Interviewer: A phenylalanine on a loop of our target, pyocin activator protein PrtN from an unclassified Planctomycetota organism, sits amid antibody side chains. The binder is an Fv, numbered sequentially along each chain.

The target sequence, possibly a single domain, is: MSSNSEVKSIGIIKDLAELPLGAIISEDALAKIFDRHQVSVKRAVERKELPPSVRLFGEPVWTAGTLIAHLEKRLRVAADEQTKLEKRIGELTA

The starting design is: VH: QVQLKESGPGLVAPSQSLSITCTVSGFSLTSYNVHWVRQPPGKGLEWLGVILKDGNTVYNSALMSRLSINRDNSKSQVFLKLNSLQTDDTAIYYCARMSFSLPITLDYWGQGTLVTVSA VL: DIQMTQSPASLSASVGETVTITCRASENILANLAWYQHKQGKSPQLLVYNARSLAEGVPSRFSGSGSGTQFSLKINSLQPEDFGSYYCQHVSYNTMTFGGGTKLEIK

Predicted starting complex, target first:
């Protein structure tokens, strides 16, 4: 996961945060937000990077809050892995 | 151009069955959900049910024992059937298309057809 | 089942006035609420979705607000074409519910 990918995720979170947290987001609307940050919804779906959706009359939807929470969790996990790597390197040099 | 048009019987006797046809144009029934909504005289809108683009149906629980929705995709028609009619089933009946783009809504409605249930 | 309680049931106002219609949900429905206008002899027309977003072509004198269980539709500077009935609507999973409606009449 590159730092460029993390920057794009922060931009997406910022855009989602401008909506009410309970706003219902269709896959089409999400694609428009992703396009602003040069991120492909198609690729995110293929890589299973979206949180579980619910079905609204058979169609996948999310809330803005669910999407934000998912993306923030992914950023937190990446930060934790970097911290573990730095600590392990420090132990090898001690 | 997206259009929906309801065609119904006008006057129906109690205990009989109601059949209404919604004829659509400008879209495929396999690409959009179609809902049914009615409005009794002097009252508000009541959702009846939906046929999904995959053909599955969902009904208002208050009516599901008497209600069925079917379609014929090749004729671009959706059918509403309501059994065991009572006078309080008198209403204007609408069909409407659901959009899942932005916004998620009933974006096109038919003109409605009045059905009167009277002895 | 989620119930939508709309108030007032009827409202009289003059052209140029500002009115507010409210809708209460029996449970938290987040921002998952739409407003429709229904004029006699016509089909319902979408005004607002996701509680506060205006549908395309809707005049800016209409505005929606609220979240959770309390929602409002405000109509500034009423015009003759604004008289009619207004319904809130909630869509959840595999069910759809309308409020009881508000009839807006000319005073």
């Amino acid at each position: 996961m590159s730092s460029n990918s993390e920057v794009k995720s922060i931009g997406i979170i910022k855009d989602l945060a401008e909506l009410p947290l309970g706003a219902i987001i269709s896959e089409d609307a999400l694609a428009k937000i992703f396009d602003r940050h040069q991120v492909s919804v198609k690729r995110a779906v293929e890589r299973k990077e979206l949180p579980p959706s619910v079905r609204l009359f058979g169609e996948p939807v999310w809330t803005a809050g669910t999407l934000i929470a998912h993306l923030e969790k992914r950023l937190r996990v990446a930060a934790d892995e970097q911290t573990k790597l730095e600590k392990r390197i420090g132990e090898l040099t001690a | 151009q997206v259009q929906l048009k309801e065609s119904g019987p006008g006057l129906v006797a109690p205990s009989q069955s109601l059949s209404i046809t919604c004829t659509v144009s400008g879209f495929s029934l396999t690409s959009y959900n179609v809902h049914w909504v009615r409005q009794p005289p002097g009252k508000g809108l009541e959702w009846l049910g939906v046929i999904l683009k995959d053909g599955n149906t969902v009904y208002n629980s208050a009516l599901m024992s008497r209600l069925s929705i079917n379609r014929d995709n090749s004729k671009s028609q959706v059918f509403l059937k309501l059994n065991s009619l009572q006078t309080d089933d008198t209403a204007i009946y609408y069909c409407a298309r659901m959009s899942f783009s932005l916004p998620i809504t009933l974006d096109y409605w038919g003109q409605g057809t009045l059905v009167t249930v009277s002895a | 089942d989620i119930q939508m309680t709309q108030s007032p049931a009827s409202l009289s106002a003059s052209v140029g006035e500002t009115v507010t219609i409210t809708c209460r949900a029996s449970e938290n429905i987040l921002a998952n609420l739409a407003w429709y206008q229904h004029k006699q002899g016509k089909s319902p027309q979408l005004l607002v979705y996701n509680a506060r977003s205006l549908a395309e072509g809707v005049p800016s004198r209409f505005s929606g607000s609220g979240s959770g269980t309390q929602f409002s539709l405000k109509i500034n500077s009423l015009q003759p074409e604004d008289f009619g009935s207004y319904y809130c609507q909630h869509v959840s999973y595999n069910t759809m519910t309308f409020g009881g409606g508000t009839k807006l009449e000319i005073k």

What surrounds that phenylalanine?

Designer: Every structure and outcome here is a computed prediction, with nothing measured in the laboratory. The target's Phe57 rests against VH His35, Trp47, Val50, Leu52 and Met98, and VL Val91. VH Asn33 and VL Asn94 hydrogen-bond to its backbone. Nearby, VH Lys53 forms a salt bridge with the target's Glu59, while VL loops cover the target's Pro20 to Ile24.

Interviewer: What does VH L102N do, in CDR-H3?

Designer: Predicted binding is improved, and this candidate becomes the reference. Leu102 only grazes the target's Ala29, and Asn102 has no lasting contact. VH Phe100 and VL Val91 leave the target's Leu56, while VH Phe100 gains Asp28, VH Pro103 gains Ser26 and VL Asn50 gains Ile24. The benefit may come from the loop resettling.

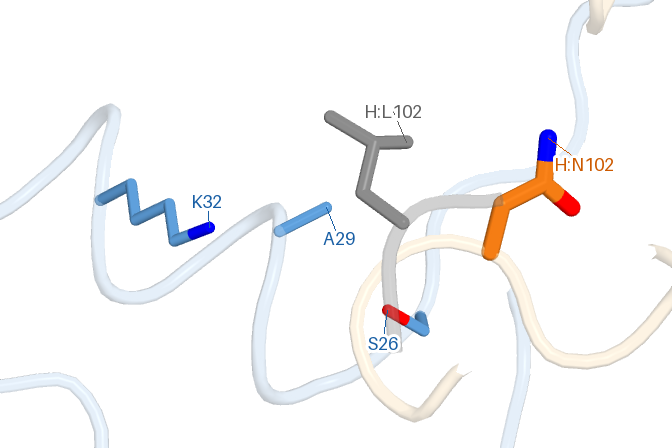
VH L102N near the target's Ser26, Ala29 and Lys32, with the old side chain gray, the new one orange and target residues blue. These views use one predicted model apiece and draw its polar contacts as dashes; some don't hold up in repeat predictions, and the text doesn't count them.

Interviewer: And VH N33D/H35S with VL N94L?

Designer: That is a far poorer predicted binder, with no reliable pose. All three original residues contact the target's Phe57, the asparagines through its backbone. Disturbing both ring packing and hydrogen bonding is a plausible cause, but no single mutation can be blamed.

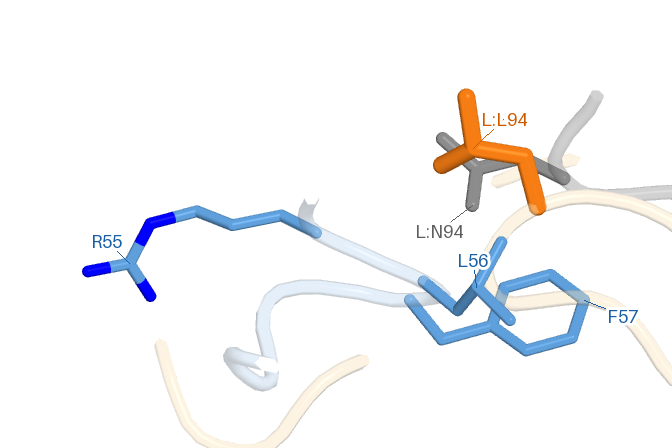
VL N94L, overlaid on the earlier pose, with the target's Arg55, Leu56 and Phe57.

Interviewer: How does VH H35F/L52M/K53N fare?

Designer: It is predicted to be severely damaging, and the binding position becomes uncertain. His35 and Leu52 line the pocket for the target's Phe57, and Lys53 pairs with its Glu59. The new residues may misshape the pocket, and neutral asparagine cannot form a salt bridge, though these effects are not separated.

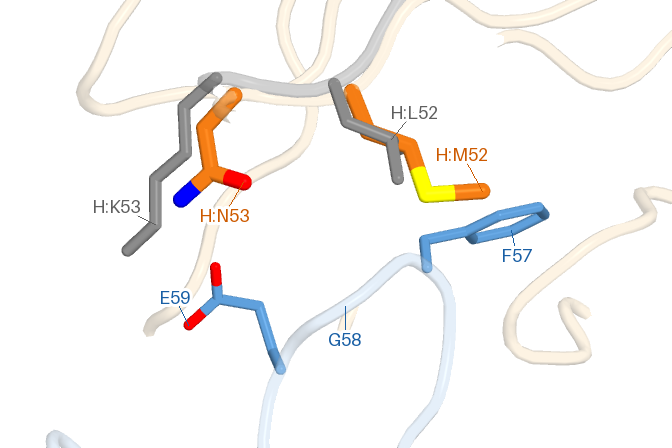
VH K53N and L52M, overlaid on the earlier pose, with the target's Phe57, Gly58 and Glu59.

Interviewer: What about VL N32I, in CDR-L1?

Designer: Predicted binding is essentially unchanged, so the reference stays. Asparagine and isoleucine both lie against Ile24, on a target strand. A hydrophobic partner seems a natural match, yet it brings no evident gain here.

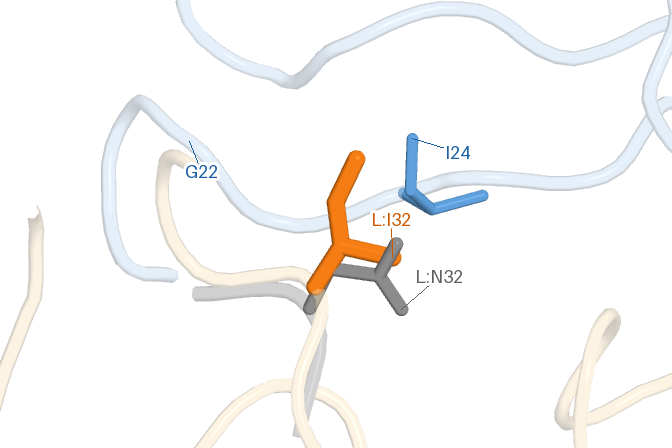
VL N32I beside the target's Gly22 and Ile24.

Interviewer: And VL R52Y, in CDR-L2?

Designer: It is predicted to be tolerated, but is not kept. Arginine touches the target's Pro20 and hydrogen-bonds to the backbone of its Glu18. Tyrosine retains only the proline contact, suggesting that the bond is dispensable.

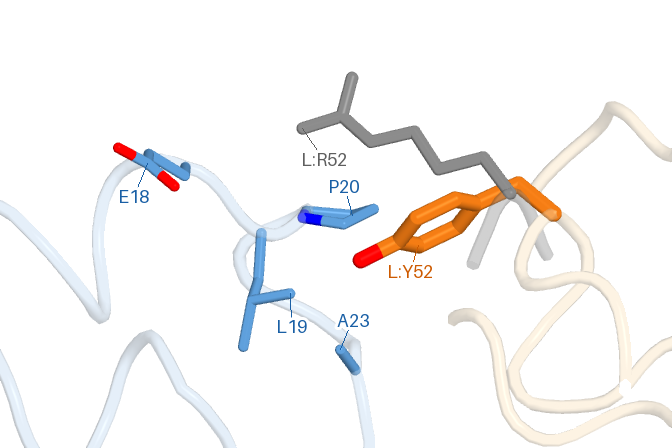
VL R52Y with the target's Glu18, Leu19, Pro20 and Ala23.

Interviewer: What happens with VL N94D, in CDR-L3?

Designer: Predicted binding is about the same, and the reference keeps Asn94. Aspartate is nearly the same shape, and preserves both the packing against the target's Phe57 and the hydrogen bond to its backbone.

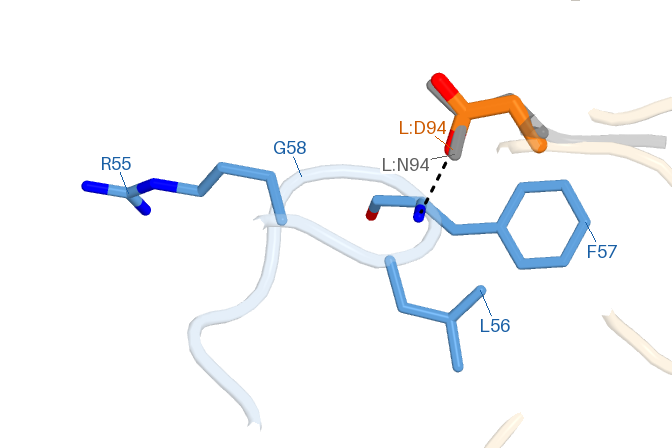
VL N94D with the target's Arg55, Leu56, Phe57 and Gly58.

Interviewer: And VL N94V, at the same position?

Designer: Predicted binding is sharply reduced, and no dependable pose emerges. This mutation comes alone, so the cost belongs to position 94. Valine branches close to the backbone and its side chain cannot hydrogen-bond. Together with the aspartate result, that suggests a small polar residue suits this spot beside the target's Phe57.

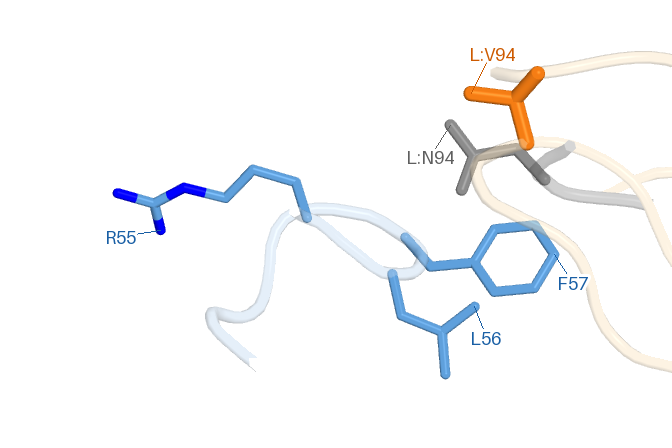
VL N94V with the target's Arg55, Leu56 and Phe57.

Interviewer: What of VH M98A with VL N94W/M96V?

Designer: The candidate is a much poorer predicted binder, without a trustworthy pose. All three original residues touch the target's Phe57. Shortening the methionines could hollow out its pocket, and tryptophan could crowd it, but their shares are unknown.

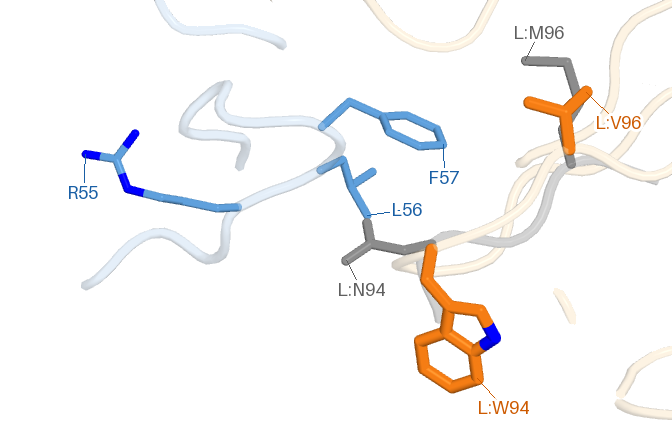
VL N94W and M96V with the target's Arg55, Leu56 and Phe57.

Interviewer: How about VH I104G with VL N32I/Y93E?

Designer: This is a better predicted binder, and all three mutations enter the reference. Gly104 gives up most of isoleucine's contact with the target's Leu56, while Ile32 stays on Ile24. Unlike Tyr93, which has no stable contact, Glu93 lies against the target's Arg55 and forms a backbone-to-backbone hydrogen bond with Phe57. The opposite charges may help, though no salt bridge is seen.

Elsewhere, VL Ala31 gains a backbone bond to the target's Gly22, and VL Val91 regains Leu56. VH Phe100 loses its bond to Ser26, and VL Asn94 releases Phe57. N32I alone makes no clear difference, but the credit cannot be divided further.

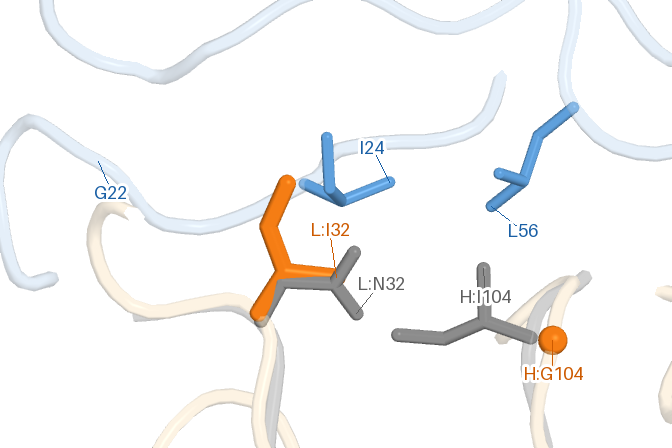
VL N32I and VH I104G with the target's Gly22, Ile24 and Leu56.

Interviewer: What does VL L30G do?

Designer: It is predicted to be tolerated, leaving the reference as it is. Glycine loses leucine's contact with the target's Gly22, and VL Ala31 loses its backbone bond there. Neither interaction appears essential.

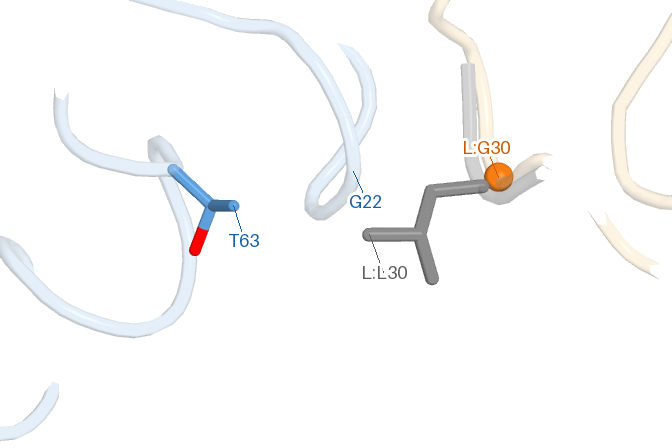
VL L30G with the target's Gly22 and Thr63.

Interviewer: And its neighbor, VL A31G?

Designer: Predicted binding is reduced. Alanine touches the target's Pro20 and Gly22 and bonds to the latter's backbone, whereas glycine holds no lasting contact. VL Leu30 also leaves Gly22, and VL Val91 leaves Leu56. Since the preceding candidate loses the same bond harmlessly, the likelier cause is the missing methyl group or a looser loop.

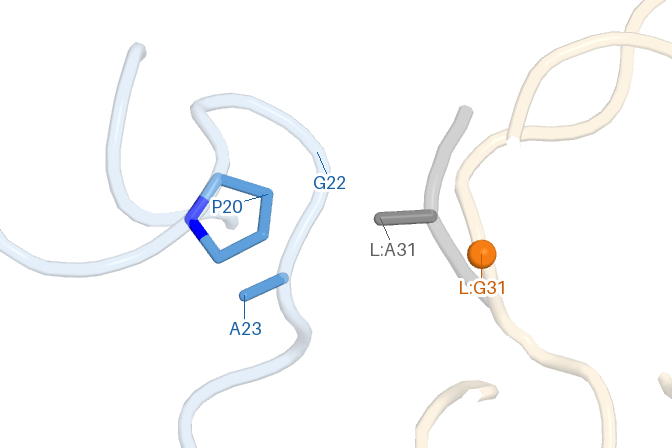
VL A31G with the target's Pro20, Gly22 and Ala23.

Interviewer: How does VL T95V turn out?

Designer: Predicted binding is unchanged, and the mutation is left behind. These similarly shaped residues both merely brush the target's Phe57, so threonine's hydroxyl seems to matter little.

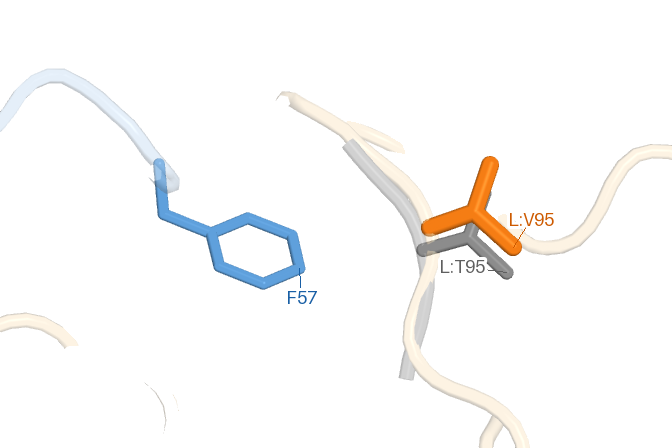
VL T95V beside the target's Phe57.

Interviewer: What about VL N50Y, in CDR-L2?

Designer: It is predicted to be advantageous, giving a new reference. Asparagine touches the target's Ala23 and Ile24 and hydrogen-bonds to the Ile24 backbone. Tyrosine keeps only the Ile24 packing, but VL Ala31 now reaches Ile24 too, and VL Ile32 reaches Leu56. VH Pro103 leaves the target's Ser26 and Val61, and VL Leu30 leaves Gly22. Better cover of the hydrophobic patch plausibly outweighs those losses.

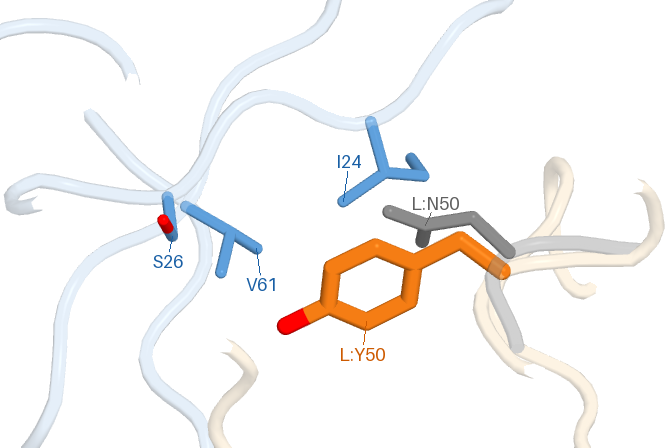
VL N50Y, with the old binder overlaid on the new pose, and the target's Ile24, Ser26 and Val61.

Interviewer: And VH P103I, in CDR-H3?

Designer: That candidate is a poorer predicted binder. Isoleucine keeps proline's contact with the target's Glu59 and adds Leu56. However, VH Asn33 loses its bond to the Phe57 backbone, and VL Met96 loses its contact with that residue. Proline's rigidity may help keep the pocket aligned.

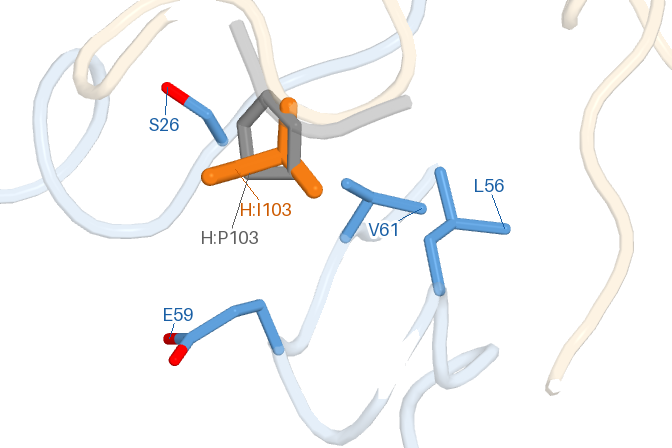
VH P103I with the target's Ser26, Leu56, Glu59 and Val61.

Interviewer: What happens with VL L30I/V91W/N94V?

Designer: Predicted binding is greatly reduced. Trp91 touches the target's Leu56 and Phe57 just as valine does, and positions 30 and 94 make only glancing contacts before and after, so the contacts don't explain the drop. Tryptophan's bulk is one suspect. Val94 is another, given its earlier result, although Asn94 has no hydrogen bond to the target in this reference.

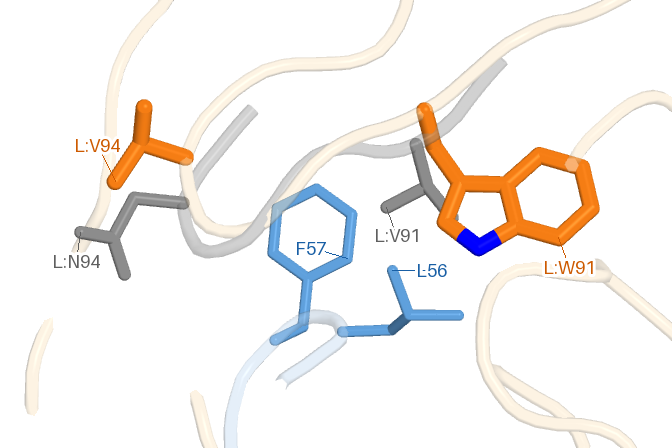
VL V91W and N94V with the target's Leu56 and Phe57.

Interviewer: And VH F100L with VL E93G/T95S?

Designer: The combination is predicted to be tolerated, and the reference stands. Leu100 loses phenylalanine's contact with the target's Asp28 and just skims Glu59. Gly93 gives up Arg55 but keeps the backbone bond to Phe57, which needs no side chain, while position 95 stays peripheral. VH Pro103 gains the target's Leu56 and Val61, and VL Asn94 regains Phe57, perhaps compensating.

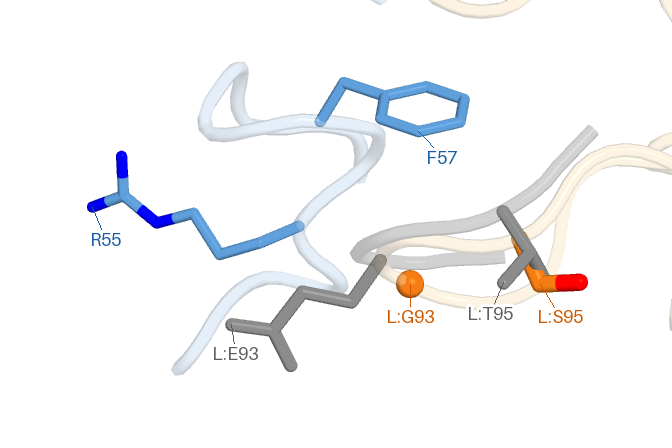
VL E93G and T95S with the target's Arg55 and Phe57.

Interviewer: Which design is best overall?

Designer: The one carrying VH L102N/I104G and VL N32I/N50Y/Y93E. It is a far better predicted binder than the start, with a confidently modelled interface.

Its sequence is: VH: QVQLKESGPGLVAPSQSLSITCTVSGFSLTSYNVHWVRQPPGKGLEWLGVILKDGNTVYNSALMSRLSINRDNSKSQVFLKLNSLQTDDTAIYYCARMSFSNPGTLDYWGQGTLVTVSA VL: DIQMTQSPASLSASVGETVTITCRASENILAILAWYQHKQGKSPQLLVYYARSLAEGVPSRFSGSGSGTQFSLKINSLQPEDFGSYYCQHVSENTMTFGGGTKLEIK

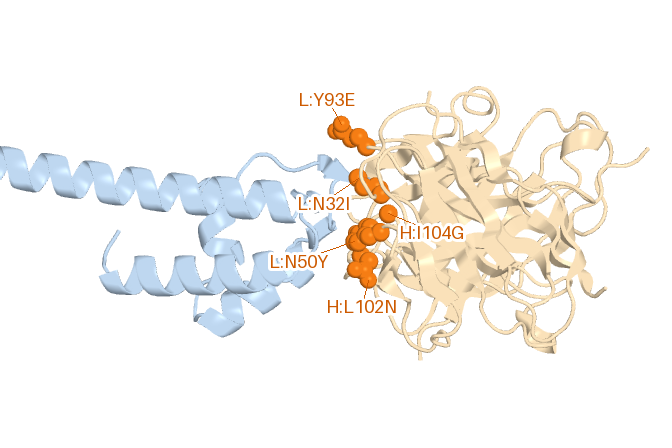
The whole final complex, with the target pale blue, the binder pale orange and side chains that differ from the start as orange spheres.

Interviewer: So what does this target want from a binder?

Designer: The predictions favor a closely fitted, largely hydrophobic pocket for the target's Phe57, built from VH His35, Trp47, Val50, Leu52 and Met98 with VL Val91 and Met96. VH Asn33 and the backbone of VL residue 93 supply hydrogen bonds to Phe57's main chain. Alongside, positively charged VH Lys53 pairs with the target's Glu59, and small polar VH Ser101 bonds to its Ser26 and Asp28, though neither is tested alone.

Over the target's Ile24 and Leu56, they favor an aromatic ring at VL 50, accompanied by alanine at VL 31 and isoleucine at VL 32. In CDR-H3 they prefer asparagine to leucine at 102, and proline to isoleucine at 103. VL 30, 52 and 95 look more forgiving.

They argue against glycine at VL 31, against remodelling several pocket residues at once, and against hydrophobic residues at VL 94, where small, polar asparagine or aspartate fits best.